# Nanobody substitutions against a DUF2934 protein

The target is a DUF2934 domain-containing protein from Acetobacteraceae.

Target sequence: MRNPTRQPPFSTYWDRVNEALRTAGEPTAQRVEAETPYETGQPAEDAASVIIDQRRHHAAEEDRADQVYWEGH

Starting nanobody, numbered sequentially rather than by an antibody scheme: QVQLQESGGGLVQAGGSLRLSCAASGTVSNIYLMGWYRQAPGKEREFVATITRGLIPSYADSVKGRFTISRDNAKNTVYLQMNSLKPEDTAVYYCAVWKYGPGPYSGFDAYWGQGTQVTVSS

Co-folded model of the target and the binder:
């Protein structure tokens, strides 16, 4: 059966996402982090990249906020 | 809330080209990913292409080399240039965007357009 766009079972998808996260040194995904990517058919490797991007975006926002606070004293 | 307005669909002969556009409006801060999906009659919706805020594209194997995704961050608009169209590309094409959630481990919010029909005649 050839269907390159066919979604795998969620458990297989979940394993692929978490393997990519683990390779990048990131914690295992929360289930909610993978649900939208899975439901929308995002490839697992792309979903992992998006998950990492969100984590780093919020970490950068946290660091920027801390810097402004200290510099304002 | 994000509203998506697709345009550019239509009827085209095999080998032809079309360019789809999708403009996002409303609360458009924190849109990180924009993309296109398609659904042919009797089939599941399938991934076509996405592009990050940093302009990094990803494509389904079935469209690589024929389709090009691009994005204008200032206009919050994503484009899909479709070249060398085939009858199997016939589908409703949906624009989608993803916003970051409120925290680093949050789920993502996805927003979908109403779709634009692309029909490729043989």
């Amino acid at each position: 059966m050839r269907n390159p766009t066919r979604q795998p079972p969620f458990s297989t998808y979940w394993d692929r996402v978490n393997e990519a996260l683990r390779t990048a040194g990131e914690p295992t995904a929360q289930r909610v982090e993978a649900e939208t990517p899975y439901e929308t058919g995002q490839p697992a490797e792309d979903a992992a990249s998006v998950i990492i991007d969100q984590r780093r975006h919020h970490a950068a926002e946290e660091d920027r906020a801390d810097q402004v606070y200290w510099e304002g004293h | 809330q994000v509203q998506l307005q697709e345009s550019g669909g239509g009827l085209v002969q095999a080998g032809g080209s079309l360019r789809l556009s999708c403009a996002a409006s409303g609360t458009v801060s924190n849109i990180y990913l924009m993309g296109w999906y398609r659904q042919a009659p009797g089939k599941e919706r399938e991934f076509v292409a996405t592009i990050t805020r940093g302009l990094i594209p990803s494509y389904a194997d079935s469209v690589k080399g024929r389709f090009t995704i691009s994005r204008d961050n200032a206009k919050n608009t994503v484009y899909l240039q479709m070249n060398s169209l085939k009858p199997e590309d016939t589908a409703v094409y949906y624009c989608a965007v993803w916003k970051y959630g409120p925290g680093p481990y949050s789920g993502f919010d996805a927003y979908w357009g109403q779709g634009t029909q692309v029909t490729v005649s043989s």

All structures and binding effects here are computed and would need confirming by experiment.

## 1. G101S

Q: In the binder's CDR3, G101 hydrogen-bonds through its backbone to target Q54 and H58. Would ordering G101S give me a better binder?

A: No, a far worse one is predicted. The mutant has no reliable docked position. The loop may need a backbone shape that only glycine adopts easily.

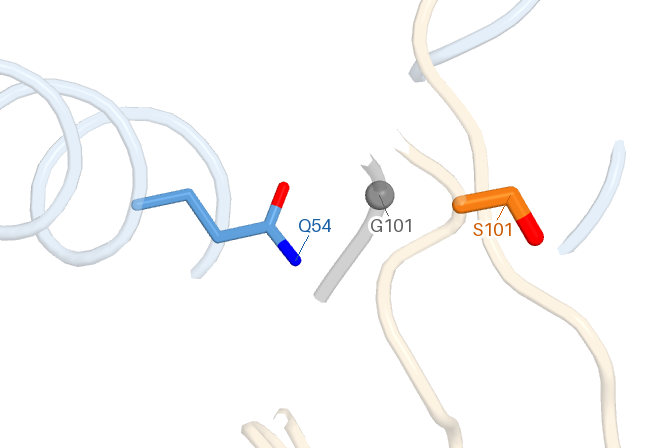
G101S near target Q54, with the old side chain gray, the new one orange and target residues blue. Dashes in these pictures mark polar contacts in a single prediction; the text goes by what most predictions agree on, which may be fewer bonds.

## 2. P102A

Q: Binder P102, next along CDR3, only grazes target H58. Is P102A harmful or helpful?

A: Harmful, the prediction suggests, and the complex becomes uncertain. So faint a contact hardly explains this, though alanine may leave the loop too flexible.

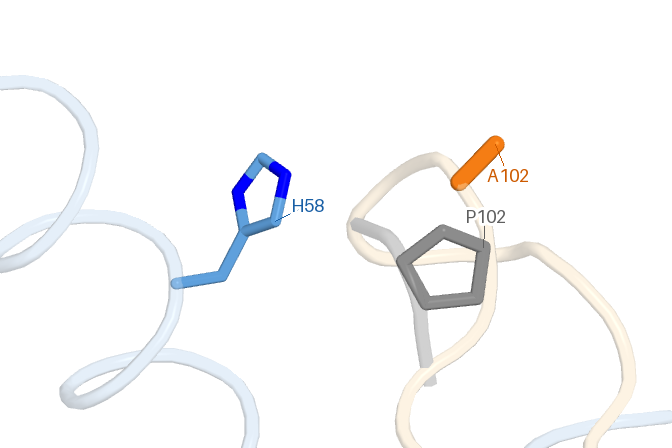
P102A near target H58.

## 3. A110I

Q: Binder A110, late in CDR3, brushes target T36. What would you expect A110I to do to binding strength?

A: Probably strengthen it, so this becomes the working design. Isoleucine rests against T36, while binder F47 gains target Q42 and binder W98 gains Q42 and V50. The larger nonpolar side chain may fill space beside the target helix.

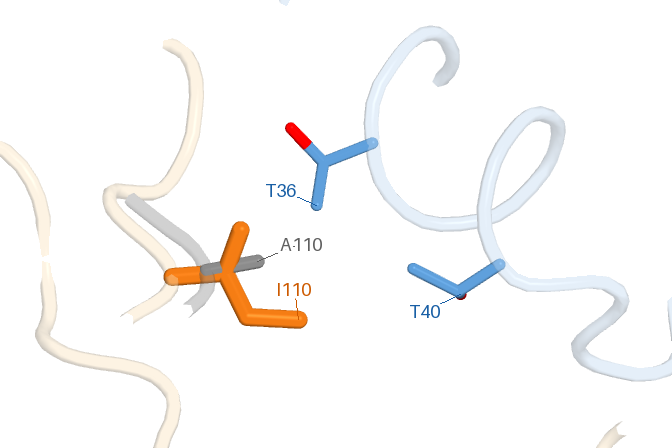
A110I with target T36 and T40.

## 4. N30L

Q: Binder N30, in CDR1, lightly touches target H57. Does N30L make the association less stable?

A: No, predicted stability is about the same, and the working design keeps N30. Leucine is just as marginal a contact, probably too peripheral for its chemistry to matter.

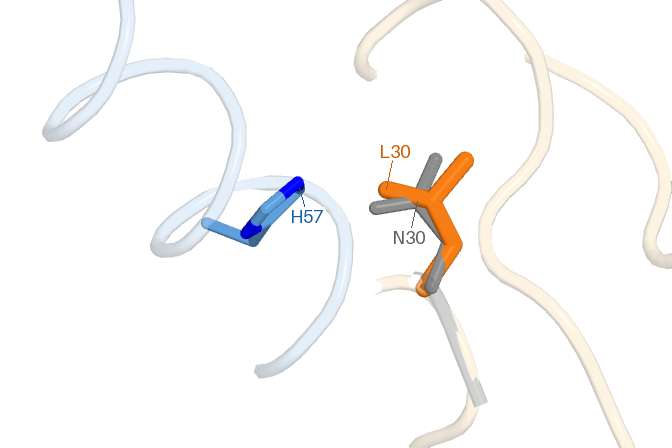
N30L near target H57.

## 5. G101H and G103P

Q: Both binder glycines make backbone hydrogen bonds to target Q54 and H58. Does the G101H, G103P mutant hold on more tightly?

A: Seemingly not; its predicted grip loosens greatly, with no dependable binding arrangement. Histidine adds bulk, while proline restricts the backbone and removes its amide hydrogen. Either could be responsible.

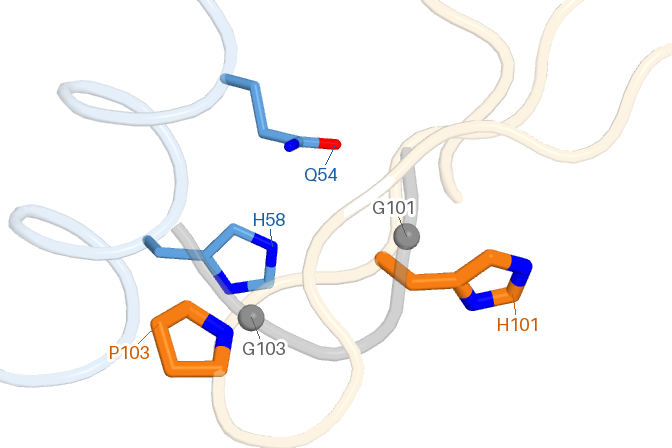
G101H and G103P laid onto the earlier pose, with target Q54 and H58.

## 6. P104R

Q: Binder P104, in CDR3, lies against target R55 and H58. Would ordering P104R get me a better binder?

A: No, an equivalent one is predicted, so P104 stays. Arginine keeps both contacts, reaches target A59 and forms a salt bridge with target E62. Solvent exposure or lost proline rigidity may cancel the gain.

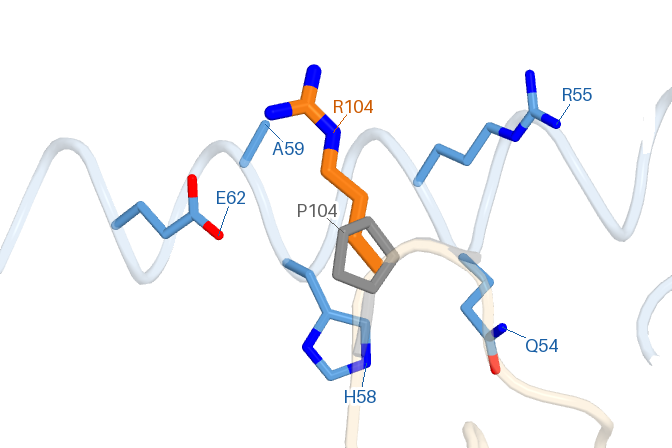
P104R with target R55, H58, A59 and E62.

## 7. G103L

Q: Binder G103 uses its backbone to bond with target Q54 and H58. Is G103L, on its own, harmful or helpful?

A: Very harmful, by the prediction, which cannot place the binder with confidence. A bulky side chain probably disturbs the loop shape behind those bonds.

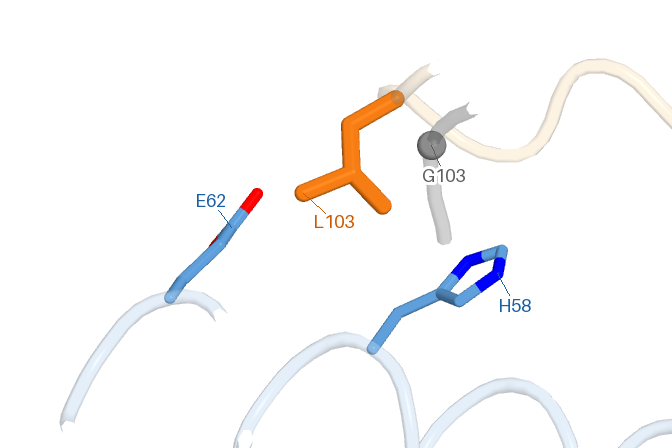
G103L near target H58 and E62.

## 8. G103D and Y105F

Q: Near binder G103 and its bonds to target Q54 and H58, binder Y105 contacts target Q30, E33 and R55. What would you expect from G103D with Y105F?

A: Probably much weaker binding. No trustworthy complex emerges. Losing glycine's flexibility could matter, as could removing a hydroxyl among polar neighbors, but this mutant cannot separate the two.

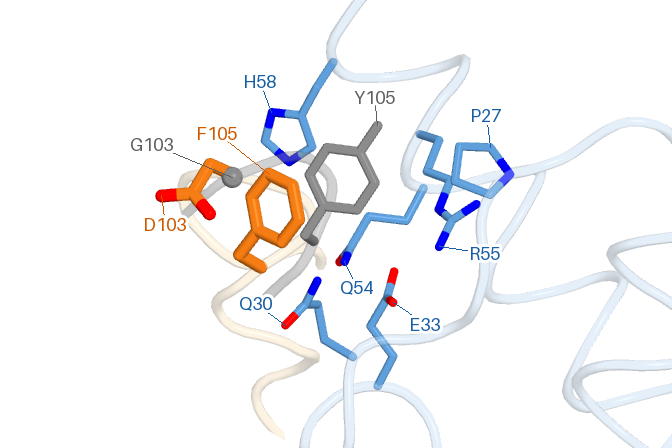
G103D and Y105F laid onto the earlier pose, with target Q30, E33, Q54, R55 and H58.

## 9. L33R

Q: Binder L33, in CDR1, skims target Q42 and V50. Does L33R make the association less stable?

A: Yes, far less stable in the prediction, and the docking becomes unreliable. A long, charged side chain may fit poorly beside nonpolar V50.

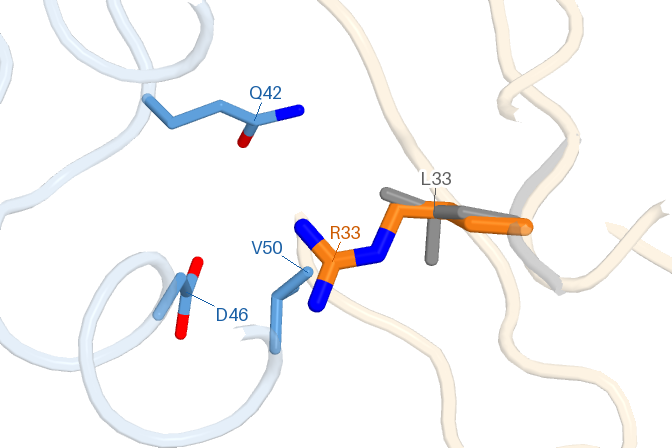
L33R laid onto the earlier pose, with target Q42, D46 and V50.

## 10. Y100F

Q: Binder Y100, in CDR3, lies along target D53, Q54 and H57 and hydrogen-bonds to D53. Does the Y100F mutant hold on more tightly?

A: Seemingly yes, as modelled, and Y100F joins the working design. The ring still meets the same residues, while binder Y32 now bonds to D53. The hydroxyl at 100 appears dispensable when a neighbor can serve that carboxylate.

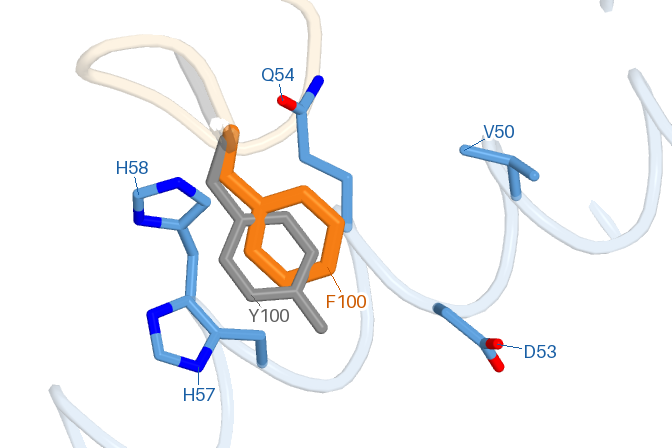
Y100F with target D53, Q54 and H57.

## 11. F108I

Q: Binder F108, in CDR3, nestles among target E33, P37, V50, I51 and Q54, with a backbone bond to T36. Would ordering F108I give me a better binder?

A: No, the prediction is far worse. Isoleucine keeps that bond but packs only against T36 and V50, and binder Y32 loses target D53. New contacts elsewhere do not compensate. This largely nonpolar pocket seems to need the broad ring.

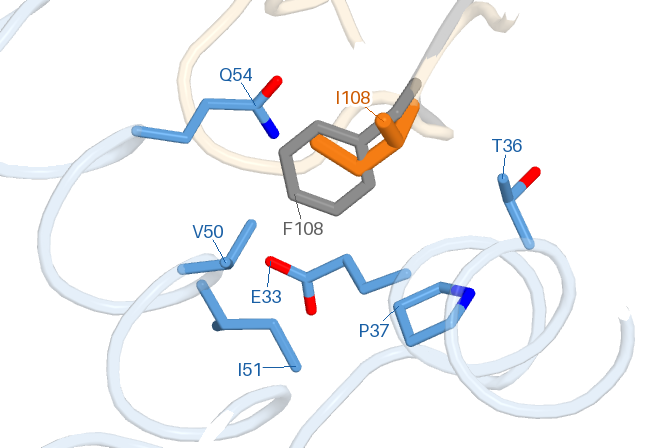
F108I with target E33, T36, P37, V50, I51 and Q54.

## 12. Y32K

Q: Binder Y32, in CDR1, covers target V50 and D53 and hydrogen-bonds to D53. Is Y32K harmful or helpful?

A: Apparently very harmful to predicted binding. Lysine finds no lasting contact, and binder W98 loses target V50. An opposite charge near D53 seems no replacement for a ring that positions a hydroxyl.

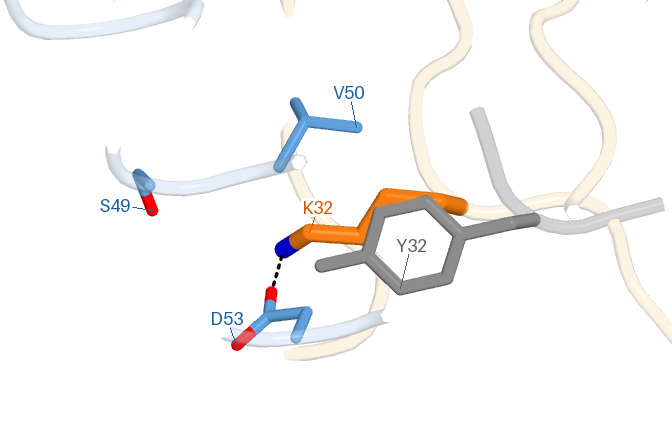
Y32K with target V50 and D53.

## 13. I110V

Q: Binder I110 rests against target T36. What would you expect I110V to do to binding strength?

A: Probably nothing, and the working design keeps I110. Valine also meets T36, suggesting that the smaller branched side chain is enough.

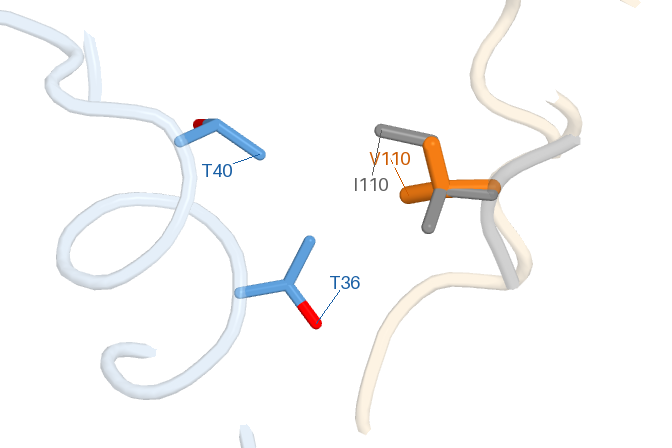
I110V with target T36 and T40.

## 14. P102F and G107K

Q: In CDR3, binder P102 grazes target H58, and binder G107 brushes target V32, E33 and Q54. Does P102F with G107K make the association less stable?

A: No, computed stability is about the same, and neither is kept. Phenylalanine still only grazes H58. Lysine contacts V32 and forms a salt bridge with target E35, while binder F108 trades packing against target E33 for T36. Both substitutions may be neutral, or they may offset each other.

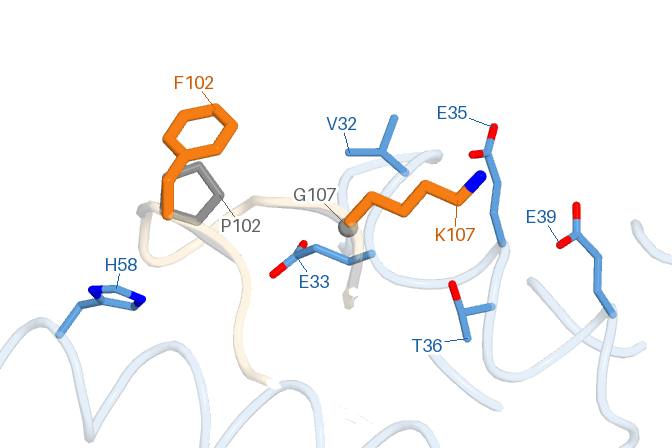
P102F and G107K with target V32, E33, E35 and H58.

## 15. T50K

Q: Binder T50, in CDR2, just reaches target Q42. Does the T50K mutant hold on more tightly?

A: Seemingly not; its modelled grip loosens. Lysine only skims target S49, binder F47 loses target Q42 and P43, and binder S58 loses its bond to target D46. The longer side chain may push this edge of the interface apart.

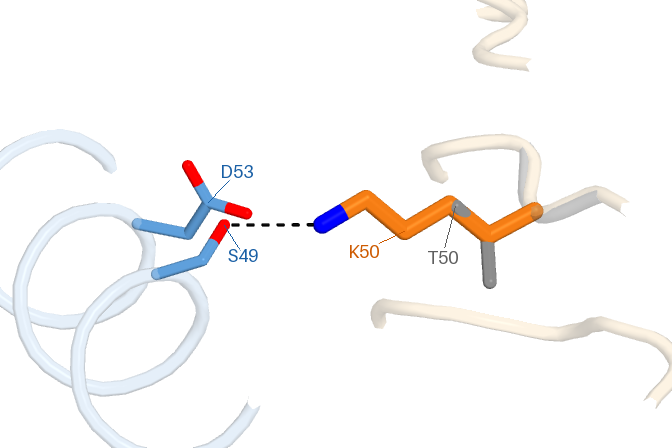
T50K with target S49 and D53, the old binder laid onto the new pose.

## 16. G103D

Q: Binder G103 still makes its backbone bonds to target Q54 and H58. Would ordering G103D alone give me a better binder?

A: No, a worse one is predicted. Aspartate keeps the H58 bond but loses Q54, which bonds to the backbone of binder P104 instead. As with the other mutants at 103, the loop seems to prefer glycine.

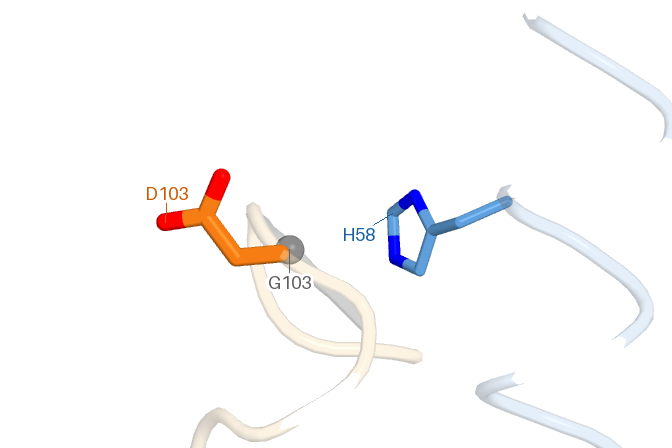
G103D near target H58.

## 17. W98L and I110A

Q: In CDR3, binder W98 spans target T36, P37, T40, Q42 and V50, while binder I110 meets T36. Is W98L with I110A harmful or helpful?

A: Helpful, the prediction suggests, and both enter the working design, returning 110 to alanine. Both smaller residues touch the target only lightly. Binder R45 gains a bond to the backbone of target E39 and binder F108 packs against T36, though binder F47 loses Q42. Less bulk may let the surfaces settle differently, but neither substitution can be credited alone.

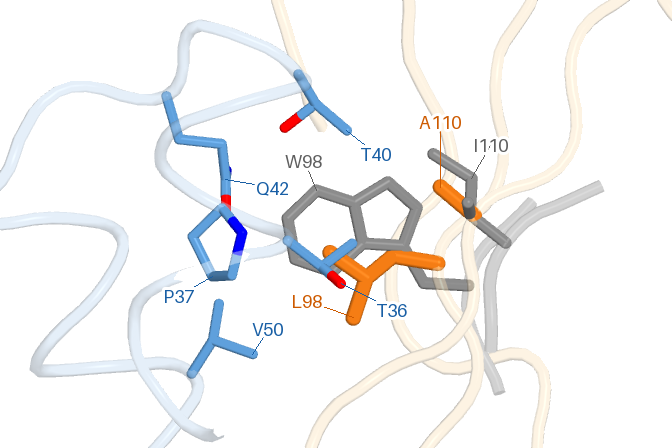
W98L and I110A with target T36, P37, T40, Q42 and V50.

## 18. S58P

Q: Binder S58, in CDR2, hydrogen-bonds to target D46. What would you expect S58P to do to binding strength?

A: Probably weaken it greatly, so S58 stays. Proline cannot donate that bond and only brushes D46. Binder R45 and F47 lose target E39 and P43, respectively, despite gains at binder Y37 and L98. The missing bond and a constrained backbone could both contribute.

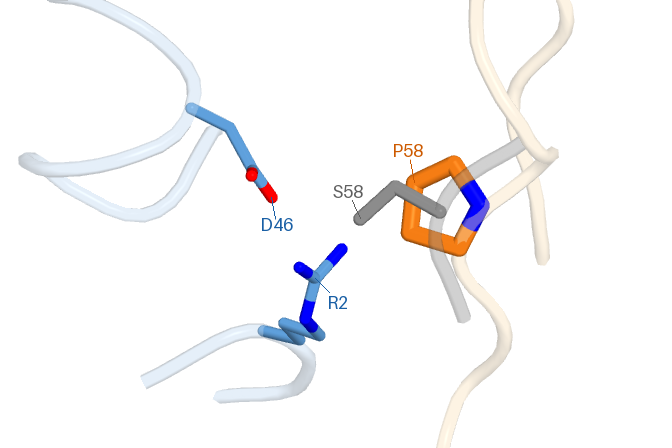
S58P with target R2 and D46.

## The final design

The best design overall differs from the start by W98L and Y100F. It is predicted to bind far better, with moderate confidence in the modelled interface.

Final sequence: QVQLQESGGGLVQAGGSLRLSCAASGTVSNIYLMGWYRQAPGKEREFVATITRGLIPSYADSVKGRFTISRDNAKNTVYLQMNSLKPEDTAVYYCAVLKFGPGPYSGFDAYWGQGTQVTVSS

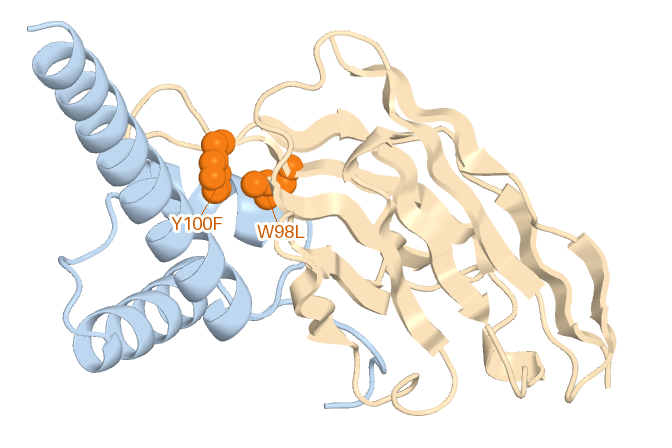
The final complex, with the target pale blue, the binder pale orange and the changed side chains as orange spheres.

## What this target wants

The predictions favor a CDR3 with glycines at binder 101 and 103, whose backbones bond to target Q54 and H58. They also favor aromatic rings: binder F108 in the pocket around target P37, V50 and I51, binder F100 along target D53, Q54 and H57, and binder Y32 offering its hydroxyl to D53. Binder S58 supplies a small hydrogen-bond donor for target D46.

Binder 98 and 110 are best considered together, since isoleucine at 110 helps beside tryptophan, yet leucine with alanine is predicted to do better still. Added salt bridges from binder 104 or 107 bring no net gain in the mutants tried.

The predictions argue against replacing glycine 101 or 103, shrinking F108, putting alanine at 102 or proline at 58, and placing long, positive side chains at binder 32, 33 or 50.